Comparing antibody variants against a DUF2267 protein

The target was a bacterial DUF2267 domain-containing protein: MNFEKYVANGNLFLKELAEELGVPGDKDRAGRILRAVLHALRRRLTPEEFLDLLAQLPMCIKAIAVDGWRITESPDKSIKHVEDLIHAVMEEDRRTAARDLGNEQHAKEAIKAVIRVIKRHVSDGEIKDVEAELPKQLREFIEEA

The starting antibody Fv, numbered sequentially along each chain, was: VH: QVQLQESGPGLVKPSETLSLTCTVSGFSISNDSLHWVRQAPGKGLEWLGVIALSVIIAYNTPFTSRLTISVDTSKNQFSLKLSSVTAADTAVYYCARAKSSSFAHWGQGTLVTVSS VL: EIVLTQSPDFQSVTPKEKVTITCRASQSVDNFLHWYQQKPDQSPKLLIKHASEPASGIPSRFSGSGSGTDFTLTINSLEAEDAATYYCQQALKFPYTFGQGTKLEIK

Modelled complex:
């Protein structure tokens, strides 16, 4: 077990995300946004599909994703449209949503940025499996990101 | 090739703890969902619980106070402990690996009898 | 907890006939419903995943259909080797649950 390697890989992921979000060097903001998006996705996906997605991500990012998870309450199928996902993400970042995410349009772009970074780290097959669980609007949103 | 194999005592006394180990090969358990399922003689399949990513655990509701699932990643093994057993816990115990929520890989099963 | 009820409990069938087994869920499980075959003294074997997708290596005579609460496993032209117990399983949410099983016997 090499904790320094896990930390380095996690920091590289956050650095990549901060750049994708247009806030290079701001890993704290990137981390809060990442946490919010991962937690919103975990609410919507079946537990096993979310776990399959996480299996391809760095160890420290897995830790962020599973923190506080009440796994028997997934999936929340009330999350059906892009605006539902946006609101879920803003709820997960409640204390700092205005600063980190701004309005709904800025939040939408931040979510796309997170999805793009995830897609670069995860196989095309796993992304298609995630999309297959989602209603049309959310599936298209993941595809277009 | 993916393989799972259950091991442990075939006989356990009432009120004691049933302890089983599943040894896995062909994949690393630290990145997968690993499940325990049991089947009482002549009965159907009953899901007991899961350990995922070596740390995420969920148990079936009747077992939450008695069941512990754990891993030993250095041995590529995960284990089941069921405390305070009764004759109702007599069953074949299977370990299984899930992918996209389906169980494509199962151990051969091991019968555990709870008897004085 | 999501309860799955299979029908029938038993069926004695003649080779080459079409066999239909049903599974009804107590609430919608969308397409997160899997089918397994279990022969005596063997582990379960995955047949159909996500209601209708055959697992790798499964003969084409096996098919699945349905969504929501009503699901069907079909064996088109039964063979002697298909004598087994069949289980449905929901995988929408934990705890996972199985149907009570359907035993097929050859006449």

All structures and outcomes described here were predicted by computation, and none was measured in an experiment.

Round 1 tried light-chain Y96N, which the modeled complex suggested would loosen binding relative to the parent, the best design so far. Tyr96 in CDR-L3 had rested against target Glu48, whereas the variant could not be placed reliably. Asparagine was probably too short to stand in for the ring, and Tyr96 stayed.

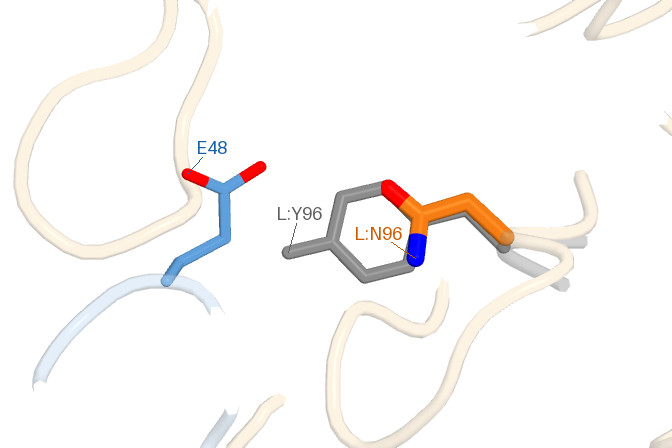
Light-chain Y96N is shown beside target Glu48, with the old side chain in gray, the new one in orange and the target in blue. Throughout, dashed lines are the polar contacts of just the one model drawn; the text counts only contacts that most of the models share.

Round 2 made heavy-chain S33N, and predicted affinity increased. Ser33 in CDR-H1 had hydrogen-bonded to target Glu48. Asparagine kept that bond, packed against the glutamate and also bonded to target Asp52, so its longer amide seemed well suited to bridging the acids. Elsewhere, heavy-chain Ser100 gained a hydrogen bond to target Asp129 and light-chain Tyr96 gained one to target Glu48, which lost its contact with light-chain Phe94. The edit was carried forward.

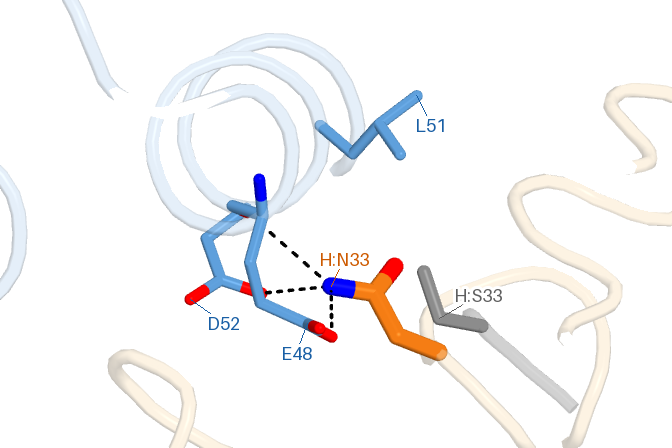
Heavy-chain S33N is shown with target Glu48, Leu51 and Asp52.

In round 3, heavy-chain S100G with light-chain F32Y gave a far weaker predicted binder. Ser100 in CDR-H3 had hydrogen-bonded to target Asp129 and, through the backbone, Asp52, while Phe32 in CDR-L1 lay against target Thr46 and Glu133. No dependable binding arrangement emerged. Either removing the serine hydroxyl or adding a hydroxyl to the packed ring could have been responsible, and both edits were dropped.

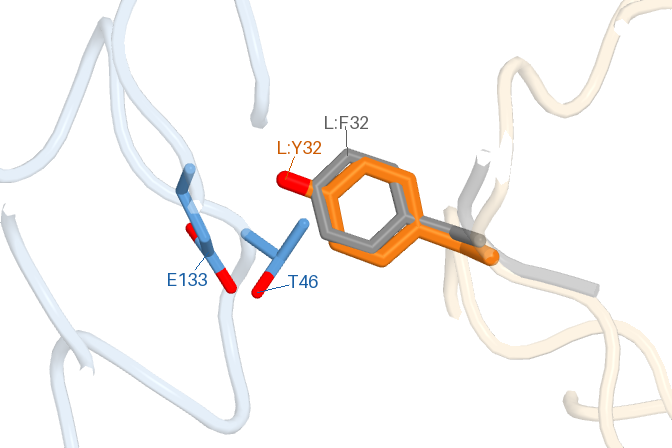
Light-chain F32Y is shown with target Thr46 and Glu133.

Round 4 paired heavy-chain N33D with light-chain L92R, which seemed to strongly disfavor complex formation in the prediction. The variant's position was uncertain, but charge repulsion was plausible at both sites. Aspartate replaced an amide that had bonded to target Glu48 and Asp52, and arginine replaced a CDR-L3 leucine that had touched target Pro75 and the positive Lys77. The parent was retained.

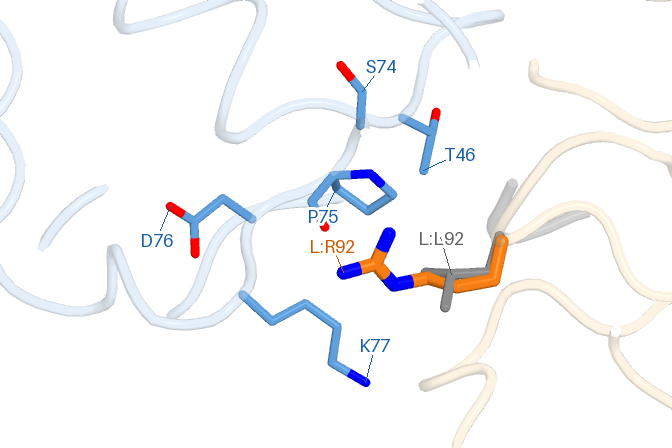
Light-chain L92R, laid onto the parent's pose, is shown with target Thr46, Ser74, Pro75, Asp76 and Lys77.

Round 5 combined light-chain N31K and L92I, and the modeled complex suggested tighter binding. Asn31 in CDR-L1 had no consistent partner, whereas the longer lysine hydrogen-bonded to the backbone of target Ala132. Ile92 kept the leucine's nonpolar contact with target Pro75 but not the one with Lys77. The added bond or a better fit against the proline might have explained the gain. Both edits were kept.

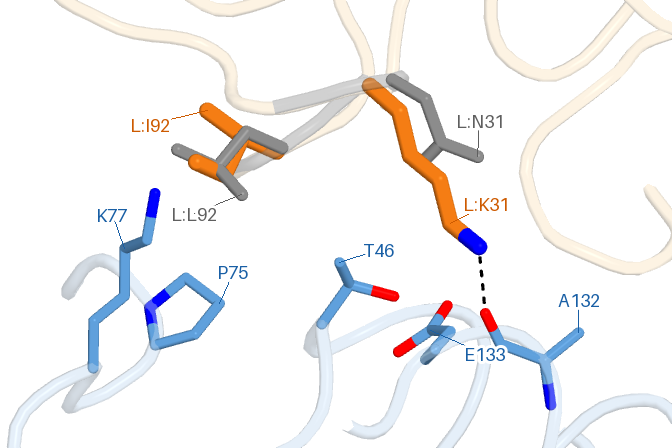
Light-chain L92I and N31K are shown with target Thr46, Pro75, Lys77, Ala132 and Glu133.

Round 6 introduced heavy-chain S101G, and computed affinity rose. Ser101 in CDR-H3 had packed against target Glu48, which glycine only grazed. The contacts did not explain the gain, although removing a side chain may have eased crowding or let the loop relax. This variant became the parent.

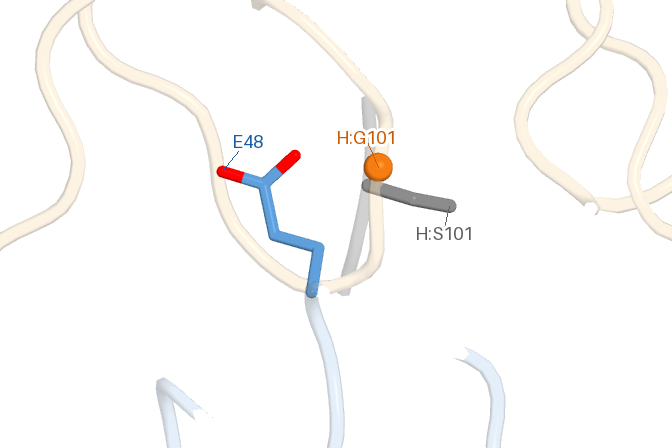
Heavy-chain S101G is shown beside target Glu48.

In round 7, heavy-chain N33T with light-chain K93T made a weaker predicted binder. Thr33 still touched target Glu48 but lost the hydrogen bonds to it and to Asp52. In CDR-L3, Lys93 had lain against target Glu73 and Ser74. Its replacement touched target Pro47, Thr72 and Ser74 and bonded to the backbone of Thr72 and Glu73. These new contacts apparently did not make up for the lost bonds, and neither edit was kept.

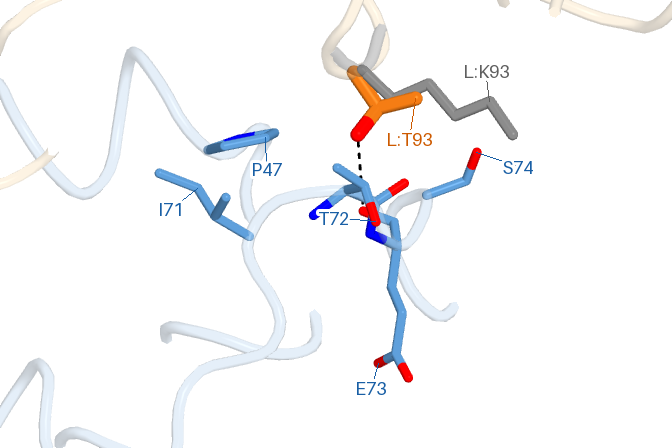
Light-chain K93T is shown with target Pro47, Ile71, Thr72, Glu73 and Ser74.

Round 8 joined heavy-chain D32S with light-chain A91S, which seemed to favor formation of the modeled complex. Heavy-chain position 32 in CDR-H1 had no lasting target contact before or after, and light-chain position 91 in CDR-L3 only brushed target Thr46 in both designs. Direct contacts thus offered no explanation, though shedding a negative charge near an acidic surface may have helped. Both edits entered the parent.

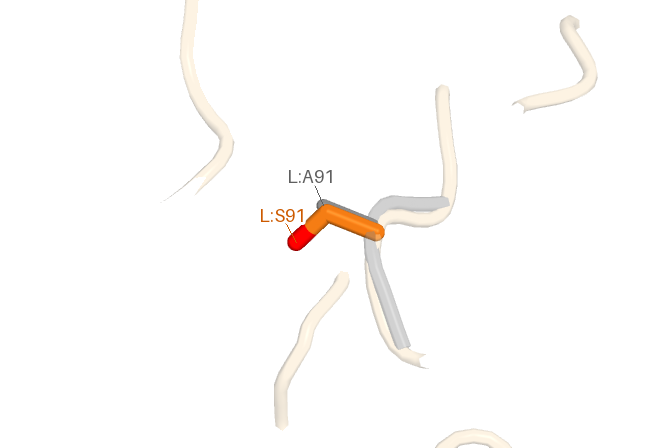
Light-chain A91S is shown with no target residue close enough to draw.

Round 9 tried heavy-chain S54G and A58F, and modeling suggested essentially unchanged binding. Within CDR-H2, position 54 found no steady partner as either residue. Ala58 had scarcely reached target Ile71, while phenylalanine packed against Ile71 and Thr72. However, heavy-chain Ile56 lost its contact with target Leu51, perhaps offsetting that gain. The parent stood.

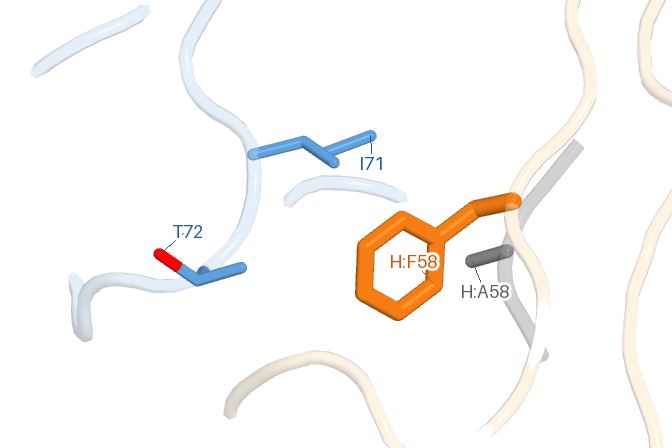
Heavy-chain A58F is shown with target Ile71 and Thr72.

Round 10 made light-chain Y96W, and predicted affinity fell sharply. Tryptophan still lay against target Glu48 but lacked the tyrosine's hydrogen bond to it, and heavy-chain His35 lost its bond to the same glutamate. Together with round 1, this suggested that the site needed both tyrosine's ring size and its hydroxyl. The edit was discarded.

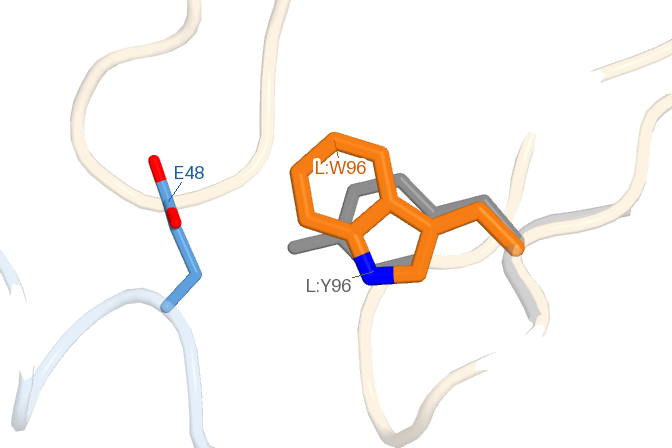
Light-chain Y96W is shown beside target Glu48.

In round 11, heavy-chain L53K gave a much weaker binder by prediction. Leu53 in CDR-H2 had nestled among target Leu51, Leu54, Ala55 and Lys62, and the variant had no well-defined placement. A positive charge was probably unwelcome on a largely hydrophobic patch bordered by another lysine, and Leu53 remained.

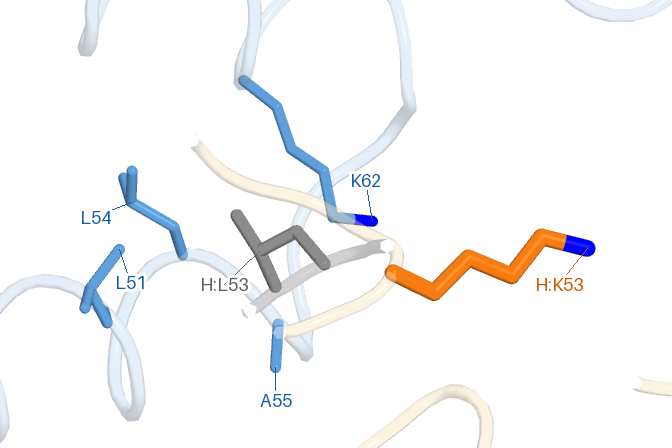
Heavy-chain L53K is shown with target Leu51, Leu54, Ala55 and Lys62.

Round 12 tested light-chain E53T, which seemed to leave predicted complex formation about the same. Neither side chain at this CDR-L2 position engaged the target consistently, which fitted the neutral result. The edit was not adopted.

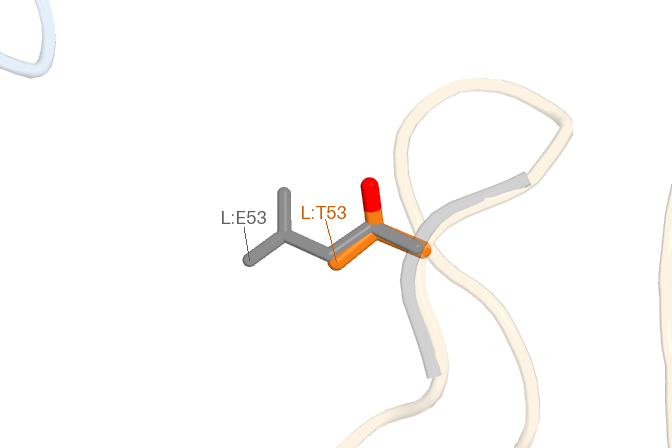
Light-chain E53T is shown with no target residue near enough to include.

Round 13 introduced heavy-chain A98R, and the modeling pointed to much looser binding. Ala98 in CDR-H3 had sat against target Glu48, and with arginine no trustworthy complex was obtained. Although its charge complemented the nearby acids, arginine was probably too large for the space. Ala98 was retained.

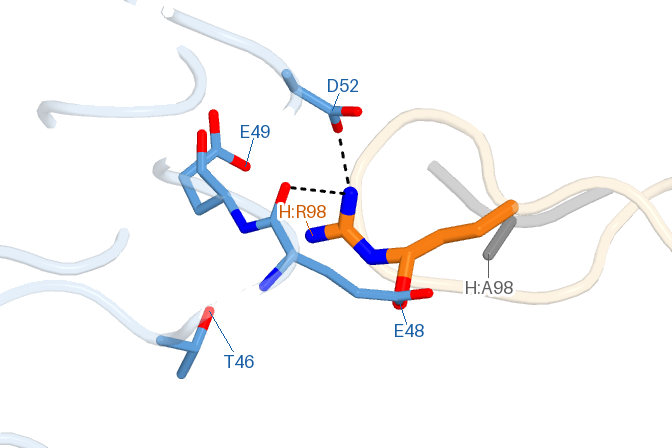
Heavy-chain A98R is shown with target Thr46, Glu48, Glu49 and Asp52.

Round 14 combined light-chain F32S and F94K, and expected affinity dropped steeply. Phe32 had covered target Thr46 and Glu133, while Phe94 in CDR-L3 met the nonpolar target residues Pro47, Leu51 and Ile71. The variant's binding geometry was unresolved. Lost aromatic packing was a likely cause, though each edit's share was unknown, and both were set aside.

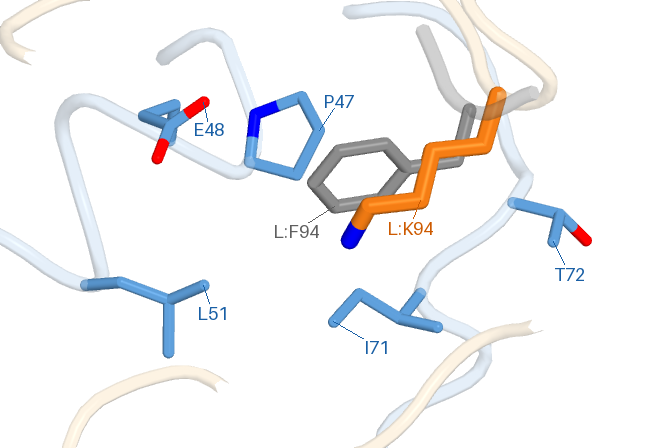
Light-chain F94K, laid onto the parent's pose, is shown with target Pro47, Glu48, Leu51, Ile71 and Thr72.

In round 15, heavy-chain N33T alone gave a weaker predicted binder. As in round 7, threonine touched target Glu48 without hydrogen-bonding to it or to Asp52, and this time no other edit could account for the loss. Serine and threonine probably lacked the reach to bridge the acids, while aspartate had the length but a repelling charge. Asn33 stayed.

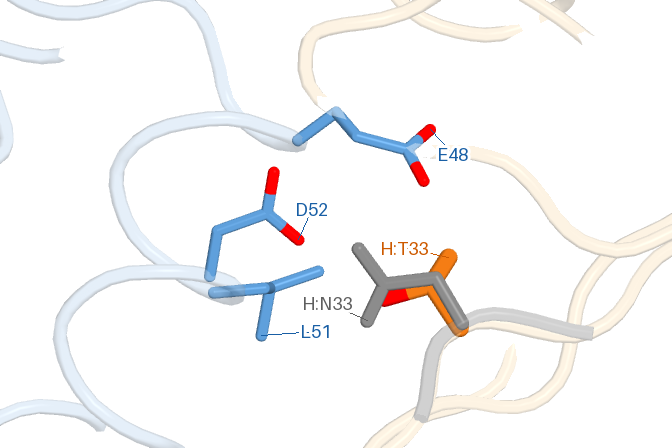
Heavy-chain N33T is shown with target Glu48, Leu51 and Asp52.

The best design overall came from round 8 and was predicted to bind far better than the start. It carried heavy-chain D32S, S33N and S101G with light-chain N31K, A91S and L92I.

Its sequence was: VH: QVQLQESGPGLVKPSETLSLTCTVSGFSISNSNLHWVRQAPGKGLEWLGVIALSVIIAYNTPFTSRLTISVDTSKNQFSLKLSSVTAADTAVYYCARAKSGSFAHWGQGTLVTVSS VL: EIVLTQSPDFQSVTPKEKVTITCRASQSVDKFLHWYQQKPDQSPKLLIKHASEPASGIPSRFSGSGSGTDFTLTINSLEAEDAATYYCQQSIKFPYTFGQGTKLEIK

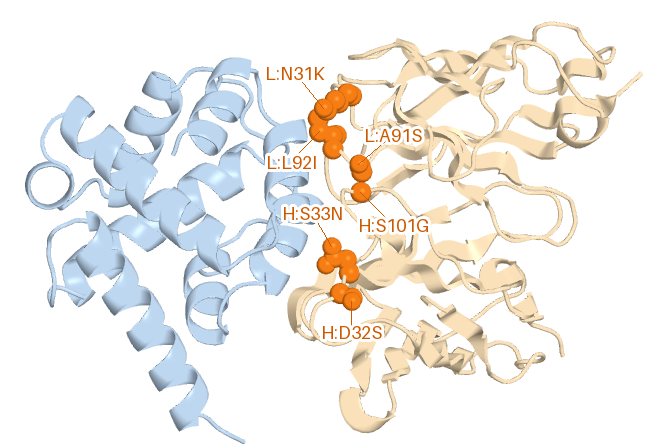
The whole final complex is shown with the target in pale blue, the binder in pale orange and the side chains that differ from the start as orange spheres.

Taken together, the predictions favored well-placed hydrogen-bond donors facing the target's acidic helix. Heavy-chain Asn33 and His35 and light-chain Tyr96 converged on target Glu48. Asn33 also reached target Asp52, and heavy-chain Ser100 bonded to target Glu49 and Asp52. Close to Glu48, small residues were preferred, namely heavy-chain Ala98 and Gly101.

Around this polar center, the predictions favored nonpolar packing. Heavy-chain Ala52, Leu53 and Ile56 and light-chain Phe94 gathered around target Leu51, light-chain Phe32 lay on target Thr46 and Glu133, and light-chain Ile92 met target Pro75. Charged side chains had suitable partners: heavy-chain Lys99 paired with target Glu126 and Asp129, light-chain Asp30 with target Lys77, and light-chain Lys31 with the backbone of target Ala132.

The predictions argued against crowding target Glu48, giving up its hydrogen bonds or putting charge on the hydrophobic patch. Less certainly, because the edits came in pairs, they also argued against replacing light-chain Phe32 and Phe94 or bringing like charges together across the interface.